# A Helical Minibinder for the Jg1653 Protein

The starting design is a 65-residue minibinder that lays two helices, joined by an acidic loop, against a largely helical surface of the Jg1653 protein from Nymphalidae. The target sequence may represent a single domain of that protein.

Target sequence: MTDYHVLGVLSSAQLRQWVRGKAECKLERVILAGQGHRLLAKAEALPLSQYLTNLILKCDALHAAVEKGSLLELQELLDHDHNRQKYVACYDEAGVGLLHKAVFYNYTDIVVWLVNNYSQLVHQRDSVSIVLALSHSKS

Starting design: SSEEEAKIRMMFRLLDVAFDIAKAVVRDVDDDDDDEDDLSDEGKSLLAELILLMGSIIRRYFASQ

The binder's first helix sets Met11, Phe12, Leu15 and Phe19 against the patch around target His100 and Phe104, while Asp16, Asp20 and Lys23 make polar contacts. Its second helix presents Leu47, Ala48, Ile51 and Leu52 to a valine-rich surface. Every target residue discussed is numbered 96 or higher, and lower numbers belong to the binder.

All structures are computed, and each effect on binding is a prediction model's judgment of the interface rather than a measurement. Each step makes a substitution in the parent, the best design so far, and the substitution is carried forward only if the variant becomes the new parent.

## The nonpolar faces of the helices

Step 1 puts glutamate in place of Ile51, which rests on target Leu99, Val103 and Val111 from the second helix. The substitution is predicted to impair binding greatly. The variant cannot be placed reliably on the target, probably because a carboxylate would have to shed water among side chains that offer it no polar partner.

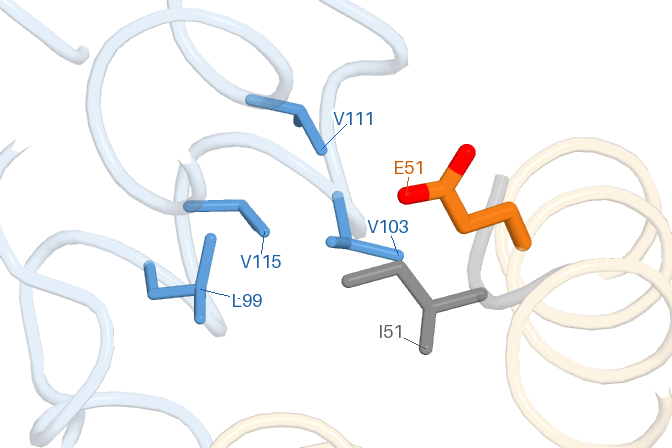
Glutamate (orange) in place of Ile51 (gray), overlaid on the parent's pose, with target Leu99, Val103, Val111 and Val115 in blue. Dashes in these pictures mark polar contacts in a single prediction; the description keeps to bonds found in a majority of the models.

Step 2 tries methionine in place of the same Ile51, facing the same nonpolar patch. This is predicted to impair binding, though with some doubt. Met51 keeps target Leu99 and reaches Val122 but gives up Val103 and Val111. Elsewhere, binder Phe19 loses Val122 and Lys44 gains Val115. A flexible, unbranched chain may fit here less snugly than isoleucine.

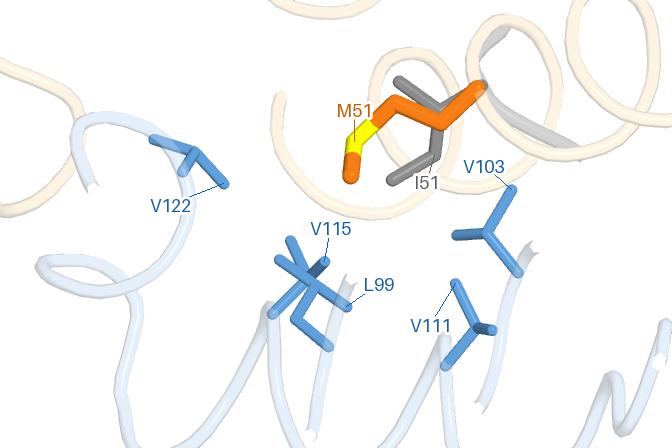
Methionine in place of Ile51, with target Leu99, Val103, Val111 and Val122.

Step 3 moves to the first helix, with leucine in place of Met11, which lies against target Phe104. Binding is predicted to be severely impaired, and no dependable bound arrangement emerges. Both side chains are nonpolar, so methionine's reach or flexibility may matter, although the contacts do not explain so large an effect.

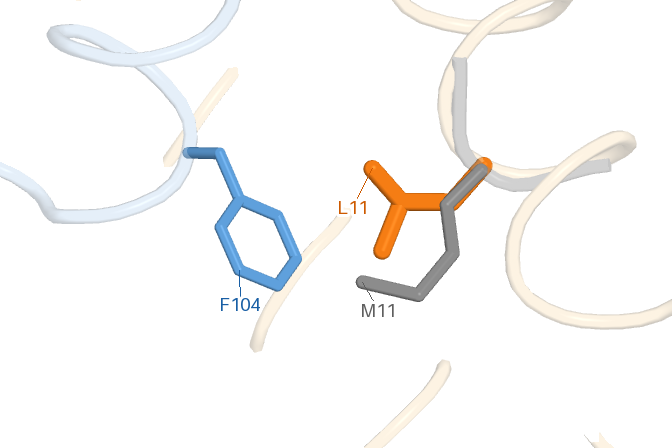
Leucine in place of Met11, beside target Phe104.

In step 4, threonine stands in place of Phe19, whose ring touches target Leu99, His100, Val103 and Val122. The change is predicted to impair binding. Thr19 hydrogen-bonds to His100 and still meets Val122, but no longer reaches Leu99 or Val103. Binder Ile51 also loses Leu99 and Val111, and Phe12 loses Asp126. The hydrogen bond apparently cannot repay the lost packing.

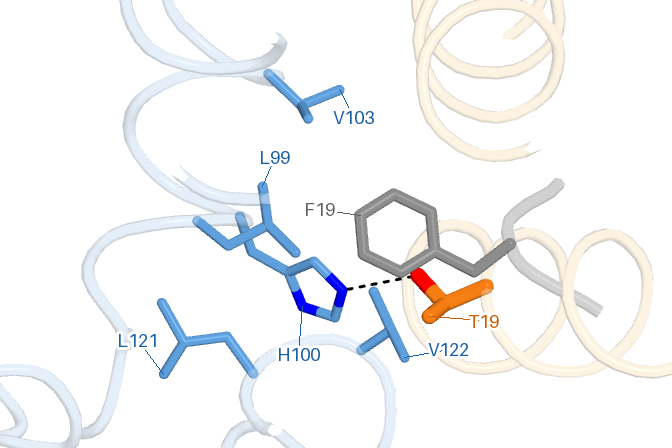
Threonine in place of Phe19, with target Leu99, His100, Val103 and Val122.

## The rim and the surface around target Val103

Step 5 places methionine in place of Arg9, a first-helix residue that only grazes target Val128 and Leu132. Predicted binding is essentially unchanged, so the parent keeps arginine. Met9 settles against Ser129 and Leu132, and binder Asp16 is no longer close to the like charge of Asp126. Added contact at this edge seems to be worth little.

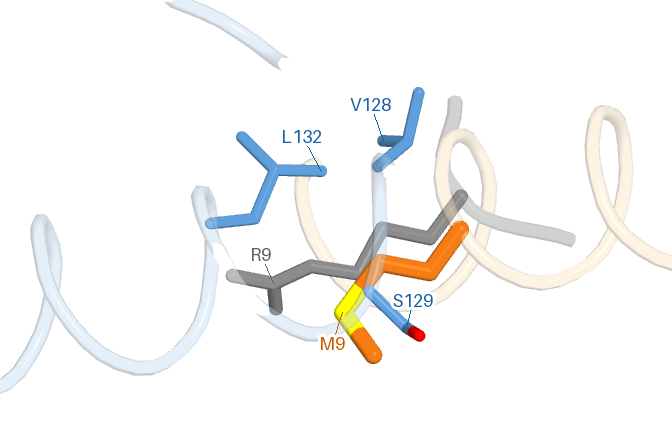
Methionine in place of Arg9, with target Val128, Ser129 and Leu132.

Step 6 introduces alanine in place of Leu15, which leans on target His100 from the first helix. This is predicted to impair binding sharply, and the binder's position on the target becomes uncertain. A likely reason is that a methyl group leaves unfilled space in the middle of the nonpolar face.

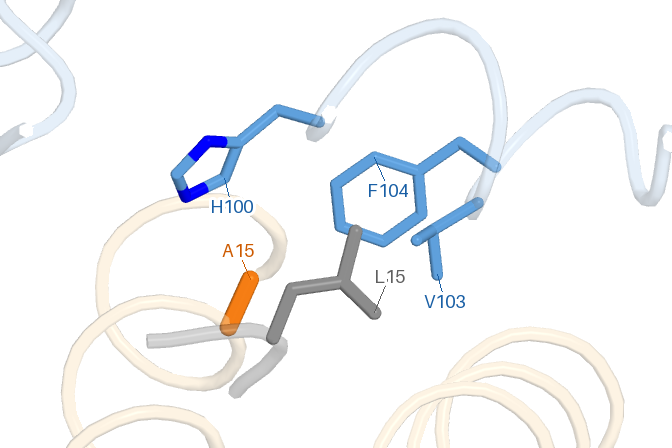
Alanine in place of Leu15, with target His100, Val103 and Phe104.

Step 7 puts leucine in place of Gly55, a second-helix residue in only glancing contact with target Val103. The substitution is predicted to impair binding greatly, leaving no trustworthy model of the complex. Leucine generally suits a helix better than glycine does, but this helix may pass too close to the target to admit it.

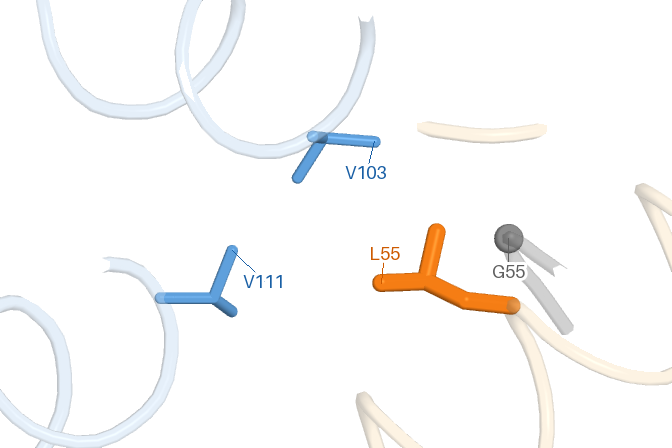
Leucine in place of Gly55, with target Val103 and Val111.

In the binder's loop, step 8 sets tyrosine in place of Asp37, which hydrogen-bonds to target His123. Binding is predicted to stay about the same, and aspartate is retained. Tyr37 makes no lasting contact with the target, which suggests that the original hydrogen bond contributes little.

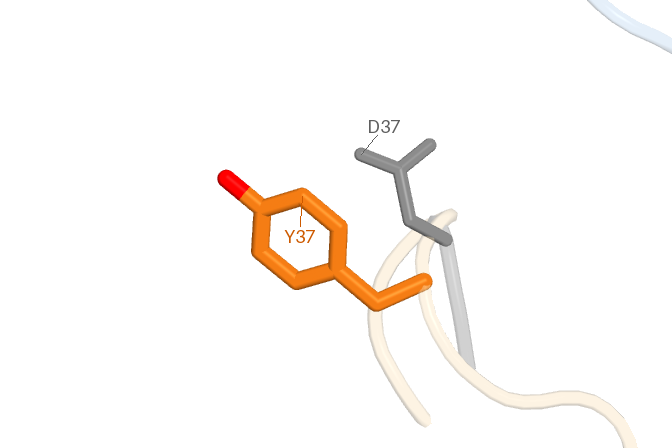
Tyrosine in place of Asp37, with the parent overlaid on the variant's pose and no target residue near enough to draw.

Step 9 introduces isoleucine in place of Leu15, the first-helix neighbor of target His100. This is predicted to improve binding, and the variant becomes the parent. Ile15 keeps His100 and adds Val103 and Phe104, although binder Ile51 loses Leu99 and Val111. Since the two side chains are isomers, the gain probably comes from shape. Taken with the alanine result, it suggests that this site needs nonpolar bulk, best branched near the backbone.

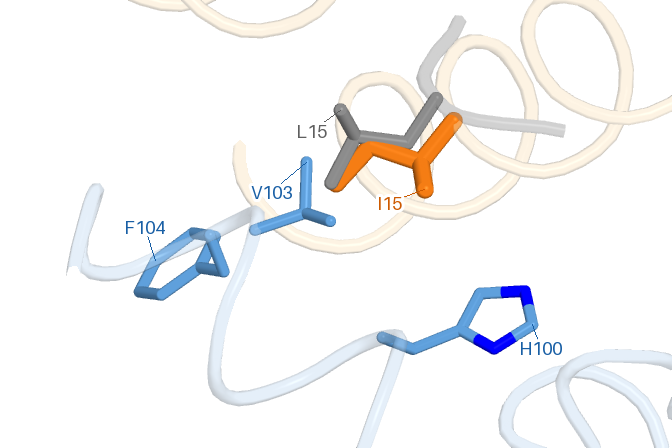
Isoleucine in place of Leu15, with target His100, Val103 and Phe104.

## The valine-rich surface and its polar borders

Working from the Ile15 parent, step 10 puts methionine in place of Ala48, whose methyl group meets target Val112 and Val115. Binding is predicted to be greatly impaired. Met48 touches the same valines, but hydrogen bonds vanish between binder Lys23 and His123 and between Lys44 and the Asp-free backbone segment at Asn116. Phe12 also loses Asp126, while Asp16 gains a salt bridge to Arg125. The longer side chain may wedge the binder out of its seat.

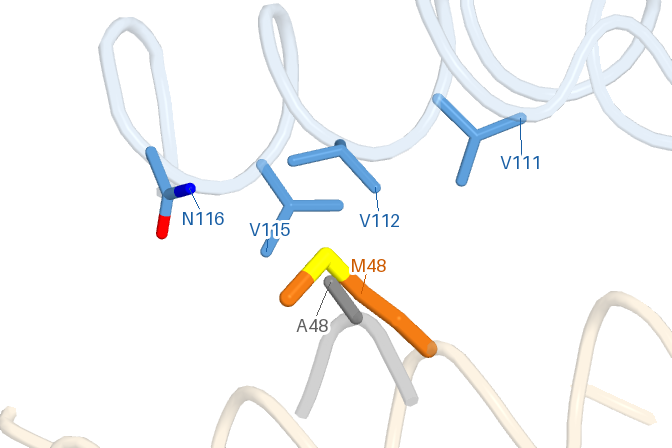
Methionine in place of Ala48, with target Val112, Val115 and Asn116.

Step 11 tries arginine in place of Lys23, a first-helix residue that lies along target Val122 and His123, hydrogen-bonding to the Val122 backbone and to His123. No appreciable change in binding is predicted, and lysine stays. Arg23 preserves the packing and the backbone bond, loses the bond to His123 and approaches the like charge of target Arg125. This border appears tolerant of such changes.

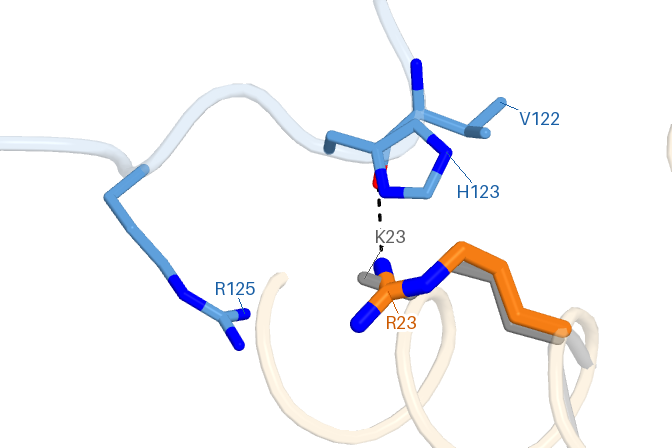
Arginine in place of Lys23, with target Val122, His123 and Arg125.

Step 12 sets glutamine in place of Arg59, late in the second helix. In this parent, the arginine hydrogen-bonds to the backbone of target Phe104 and touches Asn106. The substitution is predicted to leave binding much as it is and is not kept. Gln59 holds the backbone bond without the Asn106 contact, and binder Ile51 regains Leu99 and Val111. A positive charge seems unnecessary here.

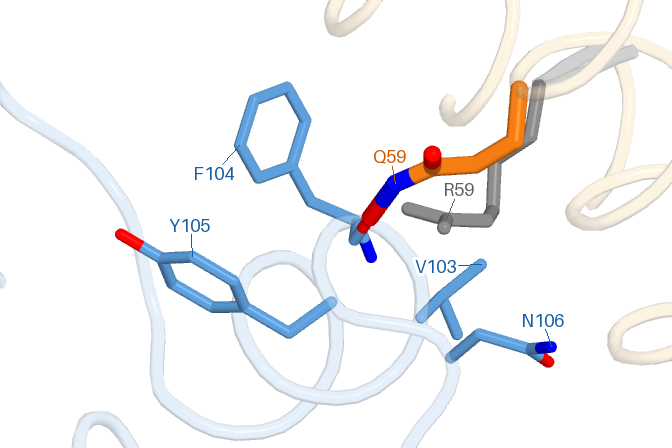
Glutamine in place of Arg59, with target Phe104, Tyr105 and Asn106.

Step 13 puts tryptophan in place of Phe19, which sits among target Leu99, His100, Val103 and Val122. This is predicted to impair binding severely, and the variant finds no convincing seat on the target. Tryptophan is also aromatic, but its fused rings are probably too large for the space.

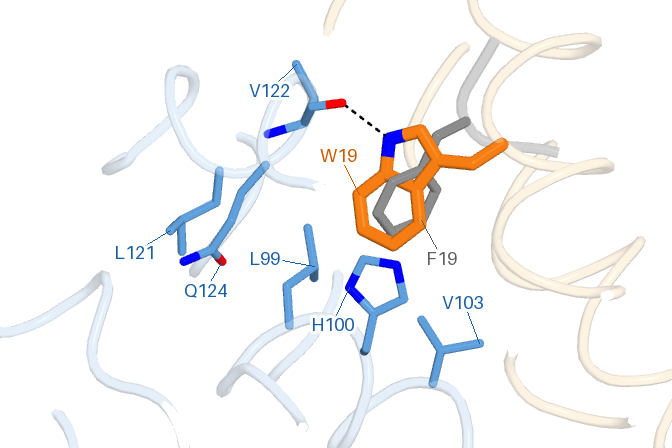
Tryptophan in place of Phe19, with target Leu99, His100, Val103 and Val122.

Step 14 reverses a charge, with glutamate in place of Lys23, the partner of target Val122 and His123. Predicted binding hardly moves, and the parent stands. Glu23 touches and hydrogen-bonds to His123 but leaves Val122, while binder Phe12 loses Asp126. With lysine, arginine and glutamate faring alike, the sign of the charge seems unimportant at this position.

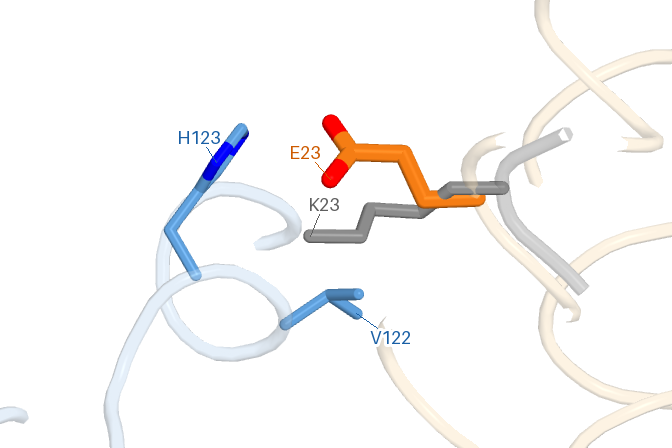
Glutamate in place of Lys23, with target Val122 and His123.

In step 15, glutamine stands in place of Phe19, replacing the ring that spans target Leu99, His100, Val103 and Val122. The change is predicted to impair binding greatly. Gln19 only brushes Leu99, His100, Val122 and Gln124, while binder Glu5 picks up Leu132. Together, threonine, tryptophan and glutamine suggest that the site needs both the nonpolar character and the size of phenylalanine.

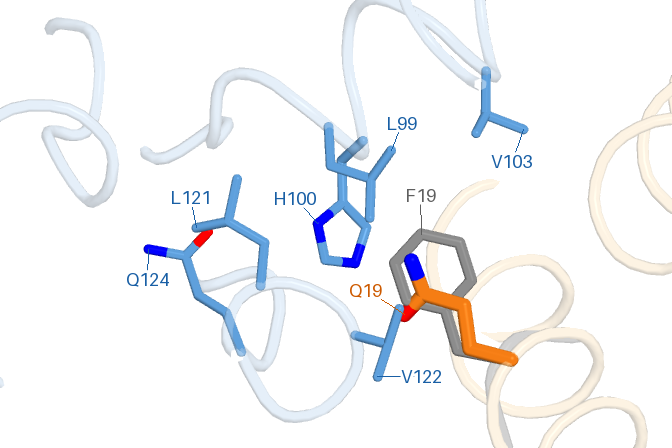
Glutamine in place of Phe19, with target Leu99, His100, Val122 and Gln124.

Step 16 introduces glycine in place of Ala48, which nestles against target Val112 and Val115. Binding is predicted to be strongly impaired, with no well-defined complex. Glycine removes the methyl contact and may also loosen the helix. Given the methionine result, this site seems to accept only a narrow range of sizes.

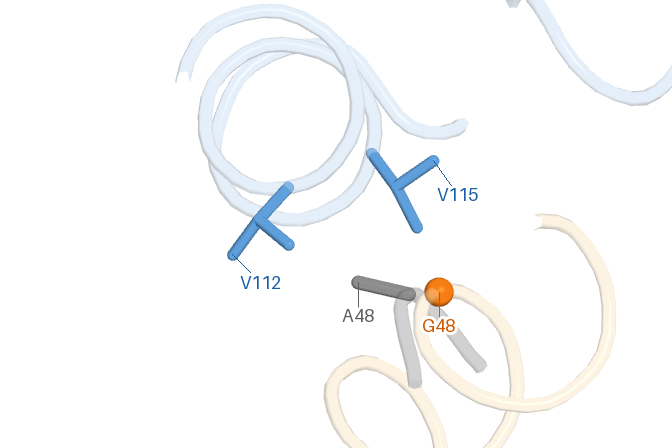
Glycine in place of Ala48, with target Val112 and Val115.

## Around the target histidines and the adjoining valines

Step 17 puts histidine in place of Asp37, the loop residue that in this parent only skims target His123. This is predicted to have little effect on binding and is not carried forward. Like tyrosine, His37 finds no steady partner, so the position probably lies outside the working interface.

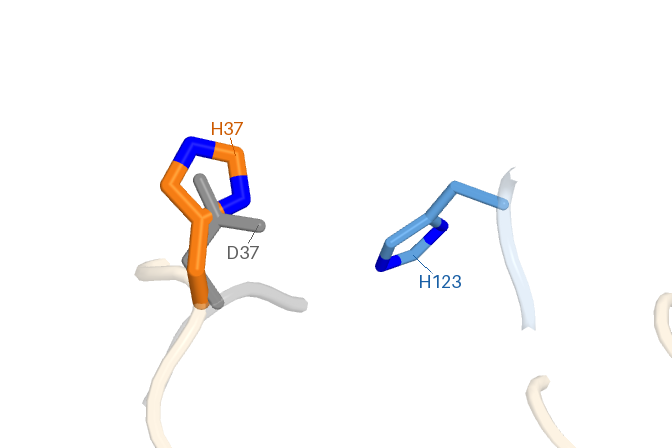
Histidine in place of Asp37, with no target residue near enough to draw.

Step 18 sets serine in place of Asp16 on the first helix. The aspartate hydrogen-bonds to target His100 and the Asp126 backbone, and lies against Arg125 and Asp126. The substitution is predicted to improve binding, and the variant becomes the parent. Ser16 keeps only the bond to His100. Binder Phe12 loses Asp126, and Asp20 loses its salt bridge to Arg125. A plausible reason for the gain is that serine preserves the useful hydrogen bond without holding a negative charge near Asp126.

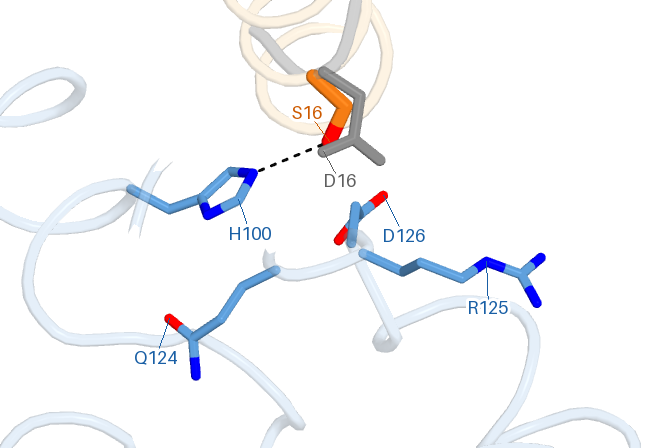
Serine in place of Asp16, with target His100, Arg125 and Asp126.

Step 19 tries glycine in place of Ala48 in the parent carrying Ile15 and Ser16, where the alanine still meets target Val112 and Val115. Again it is predicted to impair binding greatly, and alanine stays. The binder cannot be positioned with confidence, which suggests that the gain on the first helix does not offset this loss on the second.

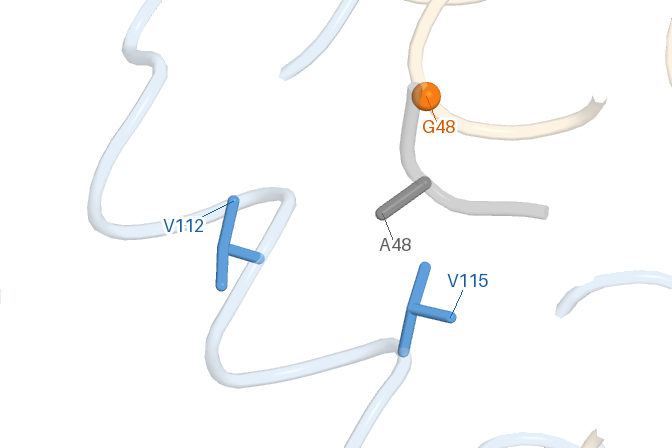
Glycine in place of Ala48, overlaid on the parent's pose, with target Val112 and Val115.

## The interface as a whole

The best design overall carries isoleucine in place of Leu15 and serine in place of Asp16. Together they are predicted to improve binding greatly over the starting design, and the interface is modelled with confidence.

Final design: SSEEEAKIRMMFRLISVAFDIAKAVVRDVDDDDDDEDDLSDEGKSLLAELILLMGSIIRRYFASQ

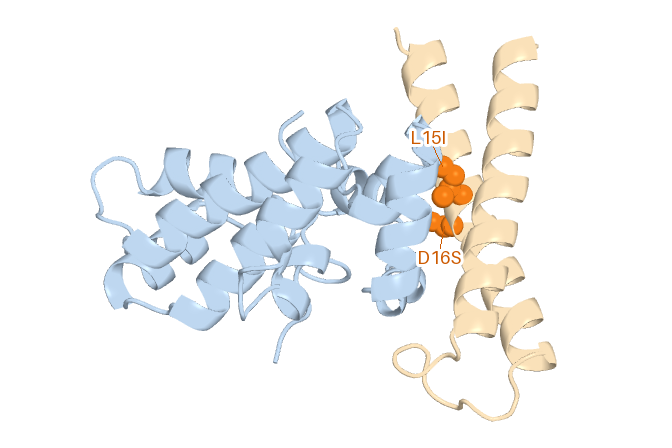
The final complex, with the target pale blue, the binder pale orange, and binder Ile15 and Ser16 as orange spheres.

The predictions favor a closely fitted nonpolar face over target His100, Val103, Phe104 and the neighboring valines. On the binder's first helix, this means flexible methionine at 11, branched isoleucine at 15 and phenylalanine at 19, with a small, neutral hydrogen-bonding partner for His100 at 16. On the second helix, it means alanine at 48, isoleucine at 51 and glycine rather than a bulky residue at 55. Binder Phe12, Lys44, Leu47 and Leu52 also contact the target, but their preferences are untested. Positions 9, 23, 37 and 59 accept the substitutions tried without predicted benefit.

The predictions weigh against placing a charge at 51 or a polar side chain at 19, trimming 15 or 48, and enlarging 19, 48 or 55. Even among nonpolar residues of similar size, as at 11 and 15, they favor a particular shape at each position.